# Side-chain swaps in a nanobody against Blautia Prp

The target is the ribosomal-processing cysteine protease Prp from Blautia.

Target sequence: MIHVRVHKNGIEMYGHAECSVNGQDIVCAAISALTCSLINSLSDLAMENIRQETGSGMTVIAWQKLTDKGKLLVDSWYLSLLDINREYNCIKFI

Starting nanobody, numbered sequentially along the chain: QVQLVESGGGLVQPGGSLRLSCAASGFTISSHLMTWVRQAPGKGPEWIAVIRRSGITNRTDSTKGRFTISRDNAKNTLYLQMTSLKPEDTALYYCAKIDHITDAPDFDYRGPGTQVTVSS

In silico complex, binder last:
């Protein structure tokens, strides 16, 4: 189960995908690719000042404040995770 | 002026059912992501469900599929159908318009809530 928390100053993710299907690596890869794309897009396209920390099975993305562009990118990323979870049921949104 | 007003809460016995309503004015609910959130005593806000512009819904695993979000676009009203109610479902339930996920749990446009109390 991957746990996902979004709040006004960042994103916290931890855990491992334990899906009901043989495809845990595919789901983890998809979530990782979407999250990498979000981080790069926040920095390169929305010109946001973000910090990224990864360790101990945990990913943290942190910011002071997002512009409207940055908020849109986070919204897009979150909808994609909802769509993945609708099919695989391996993400807990907290 | 945007307003959300919840109704349909009350006291119900365990195993009972309730349908919460959220009447919206000042905007069209079908044009936005709409959500239900609950606040139990001594706990933080808990996201329950979202309905998307397309009508696709997503819901929290914590309610084990007992709660269903829906809407009536003609009445501009959001619903939460709750079944098999348990004492741990006791909370203030409010609806909200989601502008951005990063606003959670303090969405700018939310109602005052309706109390649901589940006890024998």

All structures and outcomes here are computed rather than measured, so read every effect on binding as a prediction.

## Trial 1: R52S and T102R

Swapping in R52S in the binder's CDR2 and T102R in its CDR3 is predicted to weaken binding sharply. In the starting design, R52 forms a salt bridge with target D83, while T102 rests against target V74 and shares a backbone-to-backbone hydrogen bond with target K8. The variant cannot be placed reliably on the target, so its contacts are unknown and neither swap can be singled out. The starting design remains the running best.

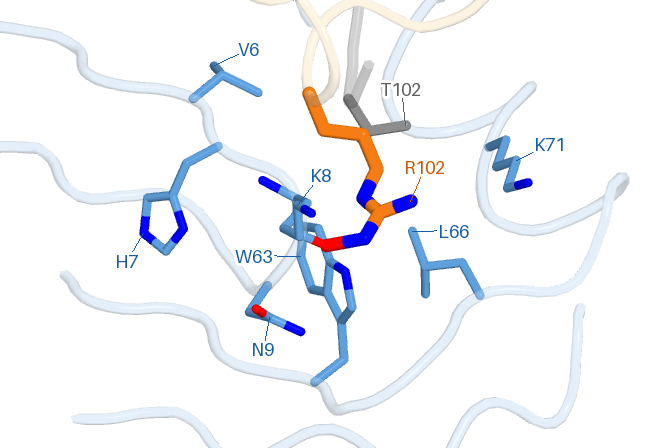
The T102R swap, with the old side chain in gray, the new one in orange, and target V6, H7, K8, N9, W63, L66 and K71 in blue. Throughout, dashed lines are the polar contacts of just the one model drawn; the text counts only contacts that most of the models share.

## Trial 2: L33Y and H100Y

With L33Y in CDR1 and H100Y in CDR3, predicted affinity falls steeply. Binder H100 lies against target K71 and D75 and hydrogen-bonds to D75, whereas Y100 keeps only the K71 contact. Y33 reaches target L79 from a position that had no steady partner.

Elsewhere, binder R52 gains target L79 and binder D103 forms a salt bridge with target K71, but framework residue W47 loses target F93. The missing D75 bond may outweigh the gains, though the two swaps are not separated. Neither is kept.

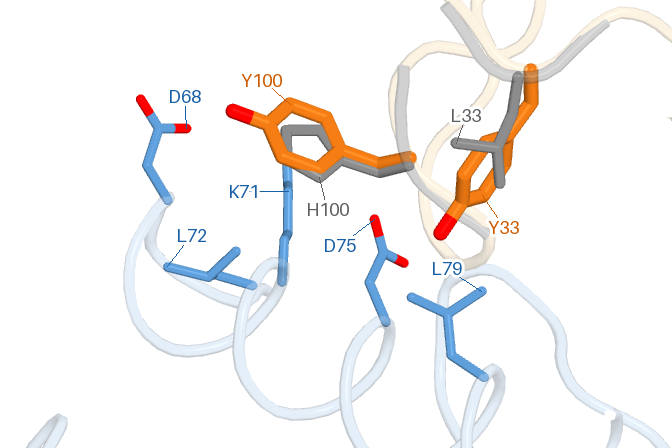
H100Y and L33Y, shown with target D68, K71, L72, D75 and L79.

## Trial 3: T102P

On its own, the CDR3 swap T102P is predicted to be severely damaging. No dependable bound arrangement emerges, so any explanation rests on chemistry. Proline has no backbone NH and restricts the shape of a loop, and either property could disrupt the backbone pairing that T102 makes with target K8. The starting design stays in place.

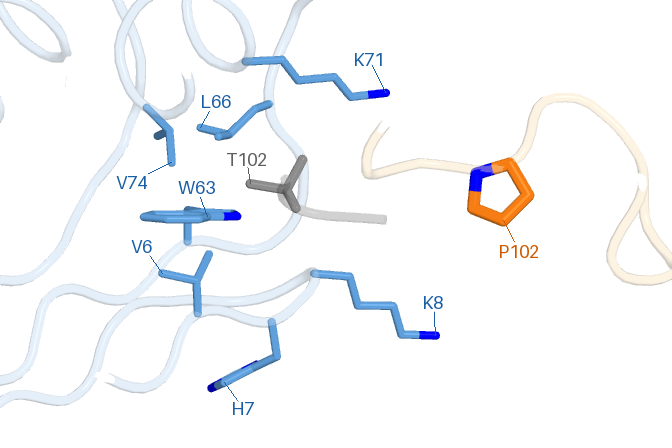
The T102P variant laid onto the earlier design's pose, near target V6, H7, K8, W63, L66, K71 and V74.

## Trial 4: N58D and D103E

Together, N58D in CDR2 and D103E in CDR3 are predicted to strengthen binding. D58 keeps the contact that asparagine made with target L82 and adds a salt bridge to target R86. Binder R52 also settles against target L79. Position 103 has no steady partner before or after.

Aspartate offers nearly the shape of asparagine with a charge that complements R86. That is a plausible source of the gain, although a contribution from E103 cannot be excluded. Both swaps enter the running best.

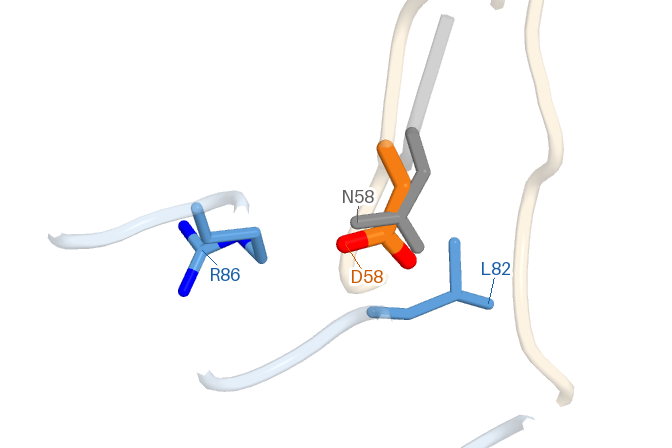
N58D beside target L82 and R86.

## Trial 5: I56T

The CDR2 swap I56T is predicted to be tolerated, leaving affinity about the same. Isoleucine and threonine each only graze target R86. The position seems to sit at the rim of the interface, where a hydrophobic side chain has little advantage over a smaller polar one. The running best retains I56.

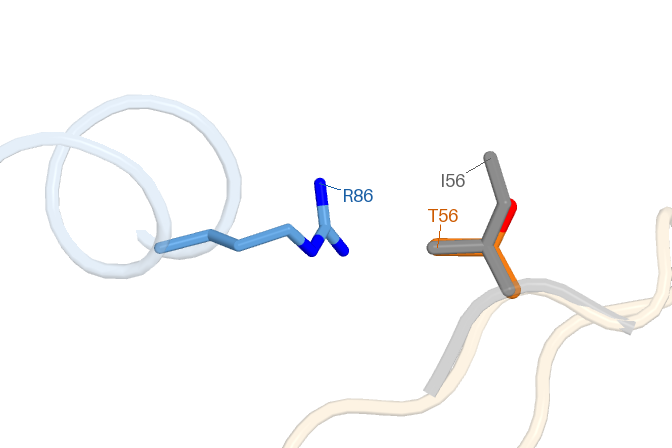
I56T next to target R86.

## Trial 6: I101Y and T102L

The variant carrying I101Y and T102L, both in CDR3, is expected to be a much weaker binder. I101 sits against target V6 and Y78, and its backbone hydrogen-bonds to target D75. Y101 keeps that bond but leaves V6, lying along target D75, Y78, L79 and L82.

L102 touches target K71 and gives up both the V74 contact and the backbone bond to K8. Binder D61 also loses a hydrogen bond to target N89. Release of the loop from target V6 and K8 may explain the result, but neither swap is isolated. Both are dropped.

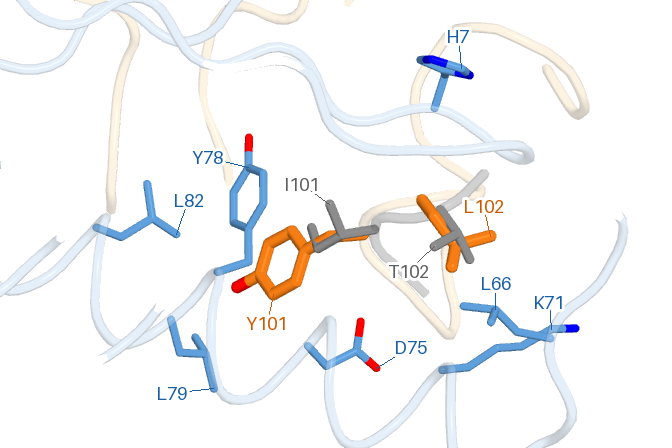
T102L and I101Y among target H7, L66, K71, D75, Y78, L79 and L82.

## Trial 7: D58W

D58W, in CDR2, is predicted to diminish binding greatly. Tryptophan still meets target L82 but cannot form the salt bridge with target R86. Other contacts go as well: binder W47 comes away from target L82 and F93, and binder R52 from target L79. The cost probably combines the lost charge with a ring too bulky to let its neighbors sit closely. D58 stays.

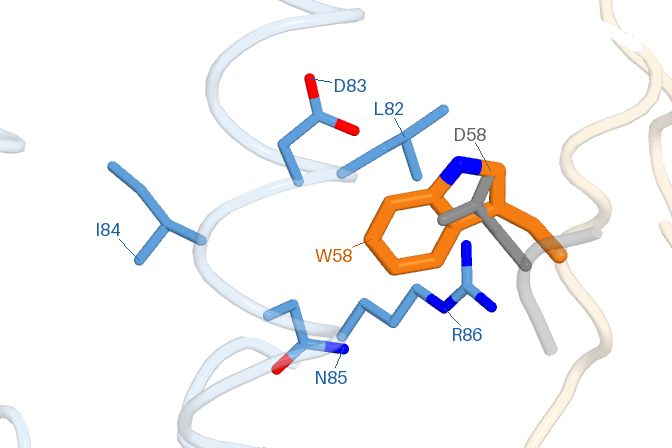
D58W with target L82, D83, I84, N85 and R86.

## Trial 8: I29F and I101L

Predicted affinity falls far below that of the running best when I29F in CDR1 is paired with I101L in CDR3. Position 29 has no lasting target contact in either form. L101 preserves the backbone bond to target D75 and the contact with Y78, but trades target V6 for L79.

Binder T102 now touches target V6 and loses its backbone bond to K8. Binder W47 and D61 also part from target F93 and N89, respectively. Leucine's different branching may shift CDR3, or F29 may disturb the loops from within the nanobody. Neither swap is carried forward.

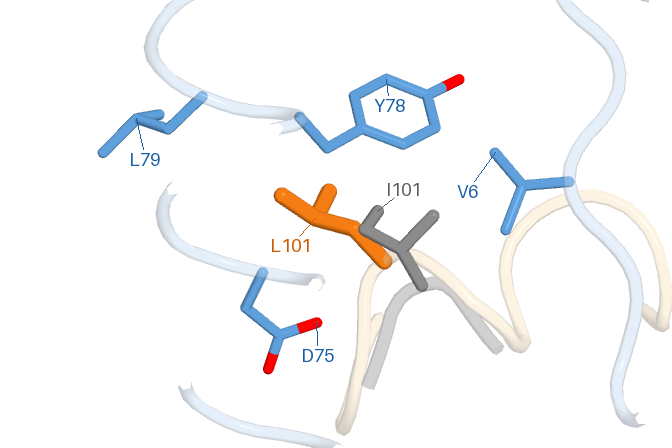
I101L alongside target V6, D75, Y78 and L79.

## Trial 9: T57Q and H100D

Combining T57Q in CDR2 with H100D in CDR3 is predicted to be highly damaging. Position 57 keeps its backbone hydrogen bond to target R86, an interaction that needs no particular side chain. D100 still touches target K71, but it loses histidine's hydrogen bond to target D75 and puts a negative charge beside that aspartate. Repulsion in place of a hydrogen bond is the likeliest cause, though H100D is not tested alone. The running best is unchanged.

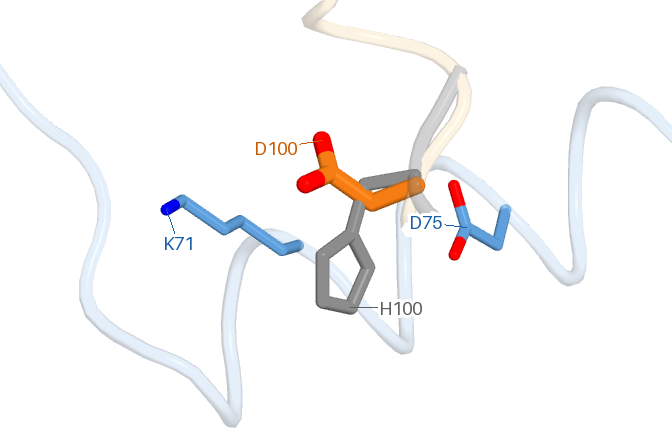
H100D near target K71 and D75.

## Trial 10: I56T and A104M

I56T in CDR2 and A104M in CDR3 are together predicted to boost binding. Position 56 again only brushes target R86. A104 makes glancing contact with target V6, H7 and K8, whereas the longer, flexible M104 lies against target Y78. Binder W47 gains a hydrogen bond to that same tyrosine, while binder D61 loses its bond to target N89.

Because I56T alone made little difference in trial 5, the gain most likely comes from methionine, which may fill hydrophobic space that alanine cannot reach. Both swaps join the running best.

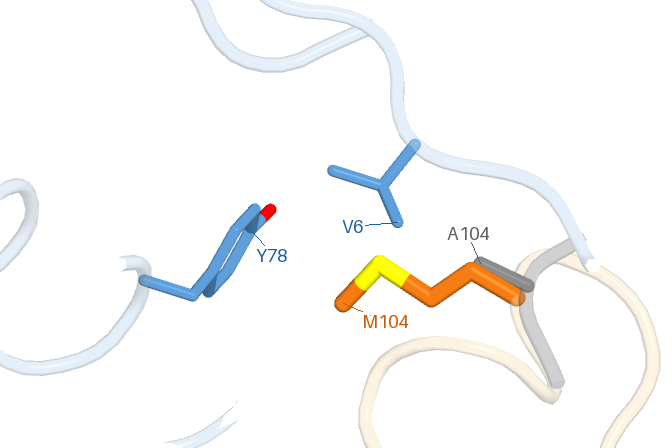
A104M with target V6 and Y78.

## Trial 11: R52K

The CDR2 swap R52K is predicted to weaken binding. Lysine keeps the salt bridge with target D83 and, like arginine, sits close to the positive charge of target R86. It loses the hydrogen bond that R52 makes to the backbone of target L79, and the bond between binder W47 and target Y78 also disappears. Charge alone seems insufficient here, perhaps because arginine's broad guanidinium group can engage more partners at once. R52 is retained.

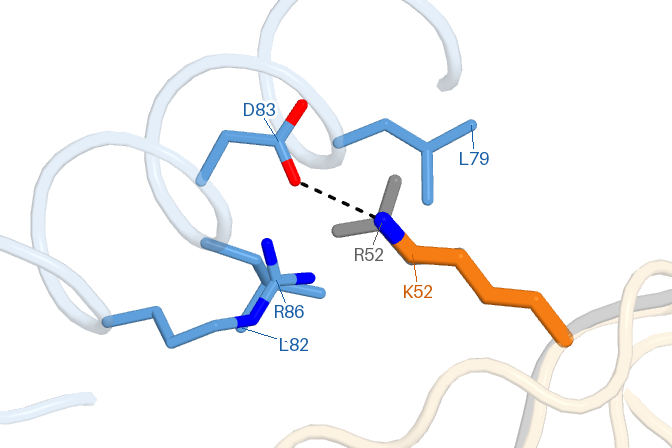
R52K among target L79, L82, D83 and R86.

## Trial 12: I101F

With I101F in CDR3, the nanobody is expected to be a stronger binder. F101 maintains the backbone bond to target D75 and the contacts with D75 and Y78. It leaves target V6 and reaches L79, while binder M104 picks up V6.

The flat ring appears to suit this face of the target helix. Tyrosine and leucine also reached L79 in trials 6 and 8, so that contact alone does not ensure a gain. Those variants each carried a second swap, lacked M104 and lost the backbone bond to target K8, which survives here. F101 becomes part of the running best.

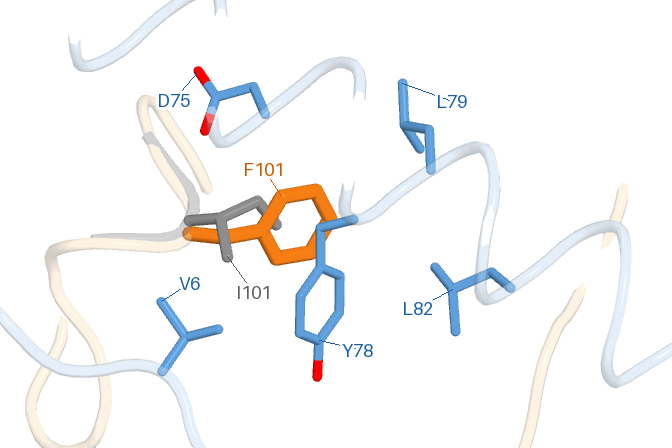
I101F shown with target V6, D75, Y78, L79 and L82.

## Trial 13: R52Y and T102V

R52Y in CDR2 plus T102V in CDR3 is predicted to diminish binding severely. Y52 lies against target L79 and L82 but forfeits the salt bridge to D83. V102, close to threonine in shape, keeps the backbone bond to target K8 and the V74 contact, and adds target V6 and K71. Binder W47 loses its hold on target Y78, L82 and F93.

The losses cluster around positions 52 and 47, which suggests that the tyrosine is responsible without proving valine harmless. Both swaps are discarded.

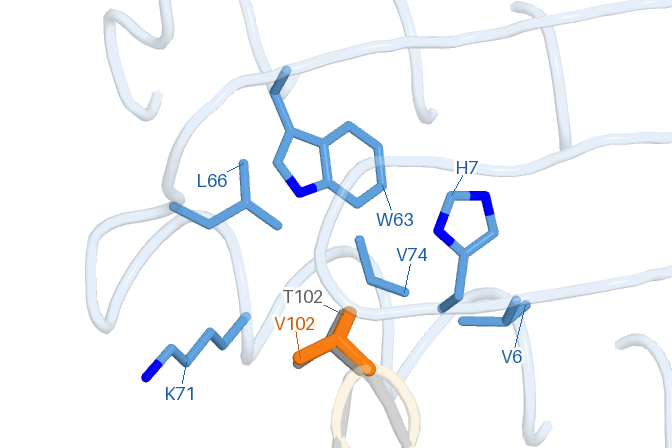
T102V with target V6, H7, W63, L66, K71 and V74.

## Trial 14: T57R and D58I

Predicted affinity falls with the CDR2 pair T57R and D58I. Position 57 only skims target R86 as either threonine or arginine. I58 preserves the contact with target L82, which binder F101 now also reaches, but the salt bridge to target R86 is gone. This agrees with trial 7 in suggesting that hydrophobic contact cannot replace the charge at 58, although placing R57 near a target arginine may also contribute. The running best stands.

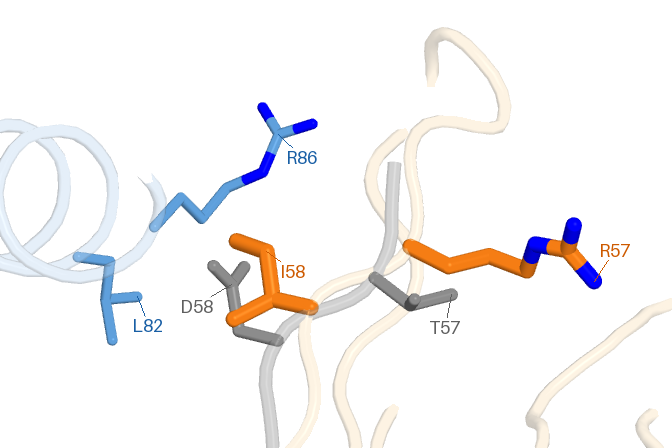
D58I and T57R beside target L82 and R86.

## Trial 15: T56D

T56D, in CDR2, leaves predicted affinity essentially unchanged. Aspartate turns a marginal contact with target R86 into a salt bridge, so the contacts alone do not explain the flat result. An exposed ion pair may be worth little when binder D58 already engages the same arginine. The running best keeps T56.

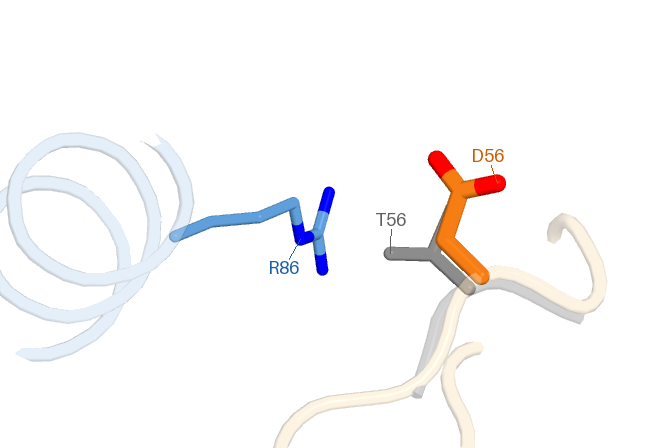
T56D next to target R86.

## Trial 16: T56E and T102W

Introducing T56E in CDR2 and T102W in CDR3 is predicted to weaken binding drastically. E56 lies along target R86 and forms a salt bridge with it. W102 spreads over target V6, K71, V74 and Y78 and hydrogen-bonds to D75, but loses the backbone pairing with K8. Binder F101 gains target L82, while binder W47 separates from target Y78, L82 and F93.

Since an acid at 56 was tolerated in trial 15, the bulky tryptophan is the likelier cause, perhaps making its new contacts by displacing the rest of the binder. Neither swap is kept.

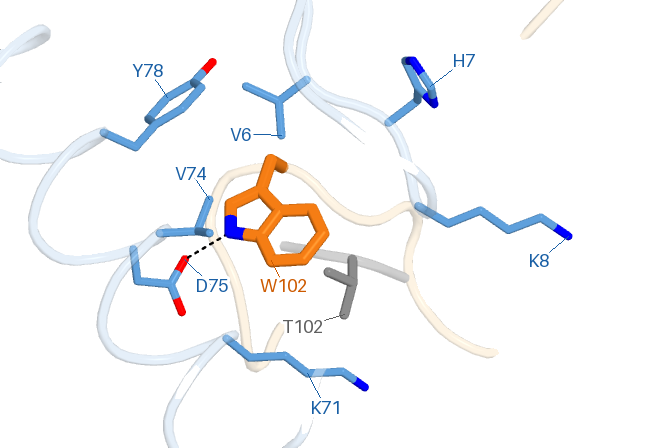
T102W, with the old binder laid onto the new pose, among target V6, H7, K8, K71, V74, D75 and Y78.

## The overall best design

The best design comes from trial 12 and carries I56T, N58D, I101F, D103E and A104M. It is expected to be a much stronger binder than the starting nanobody, and its interface is modeled with confidence.

Final sequence: QVQLVESGGGLVQPGGSLRLSCAASGFTISSHLMTWVRQAPGKGPEWIAVIRRSGTTDRTDSTKGRFTISRDNAKNTLYLQMTSLKPEDTALYYCAKIDHFTEMPDFDYRGPGTQVTVSS

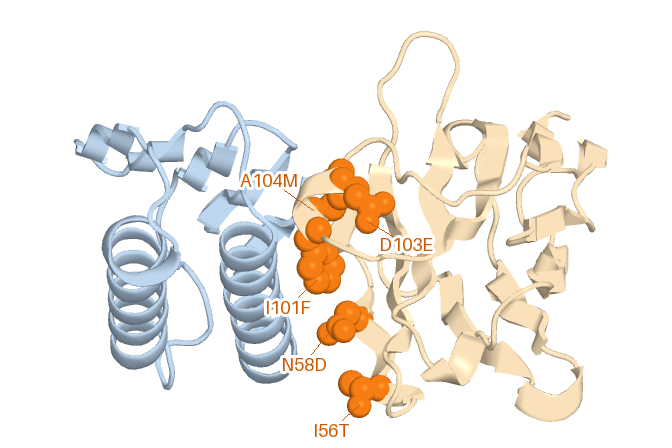
The whole final complex, with the target in pale blue, the binder in pale orange and the side chains that differ from the start as orange spheres.

## What this target wants from a binder

The predictions favor a binder that covers the hydrophobic helical face formed by target V74, Y78, L79 and L82, with polar anchors on either side.

In CDR3, they favor histidine at 100 to hydrogen-bond with target D75, and phenylalanine at 101 to cover target Y78 and L79 while its backbone bonds to D75. Position 102 suits a compact threonine whose backbone pairs with target K8, and 104 suits a methionine that reaches target V6 and Y78.

In CDR2, they favor complementary charges: arginine at 52 for target D83 and aspartate at 58 for target R86. Framework W47 completes the interface against target Y78, L82 and F93, and it loses contacts in many of the variants predicted to bind more weakly. Binder position 56 is permissive, accepting isoleucine, threonine or aspartate.

The predictions disfavor proline at 102, tryptophan at 58 and even lysine at 52. Paired swaps also warn, less conclusively, against large side chains at 102, uncharged ones at 52 or 58, and aspartate or tyrosine at 100. In these models, extra contacts do not make up for losing a polar anchor to target K8, D75, D83 or R86.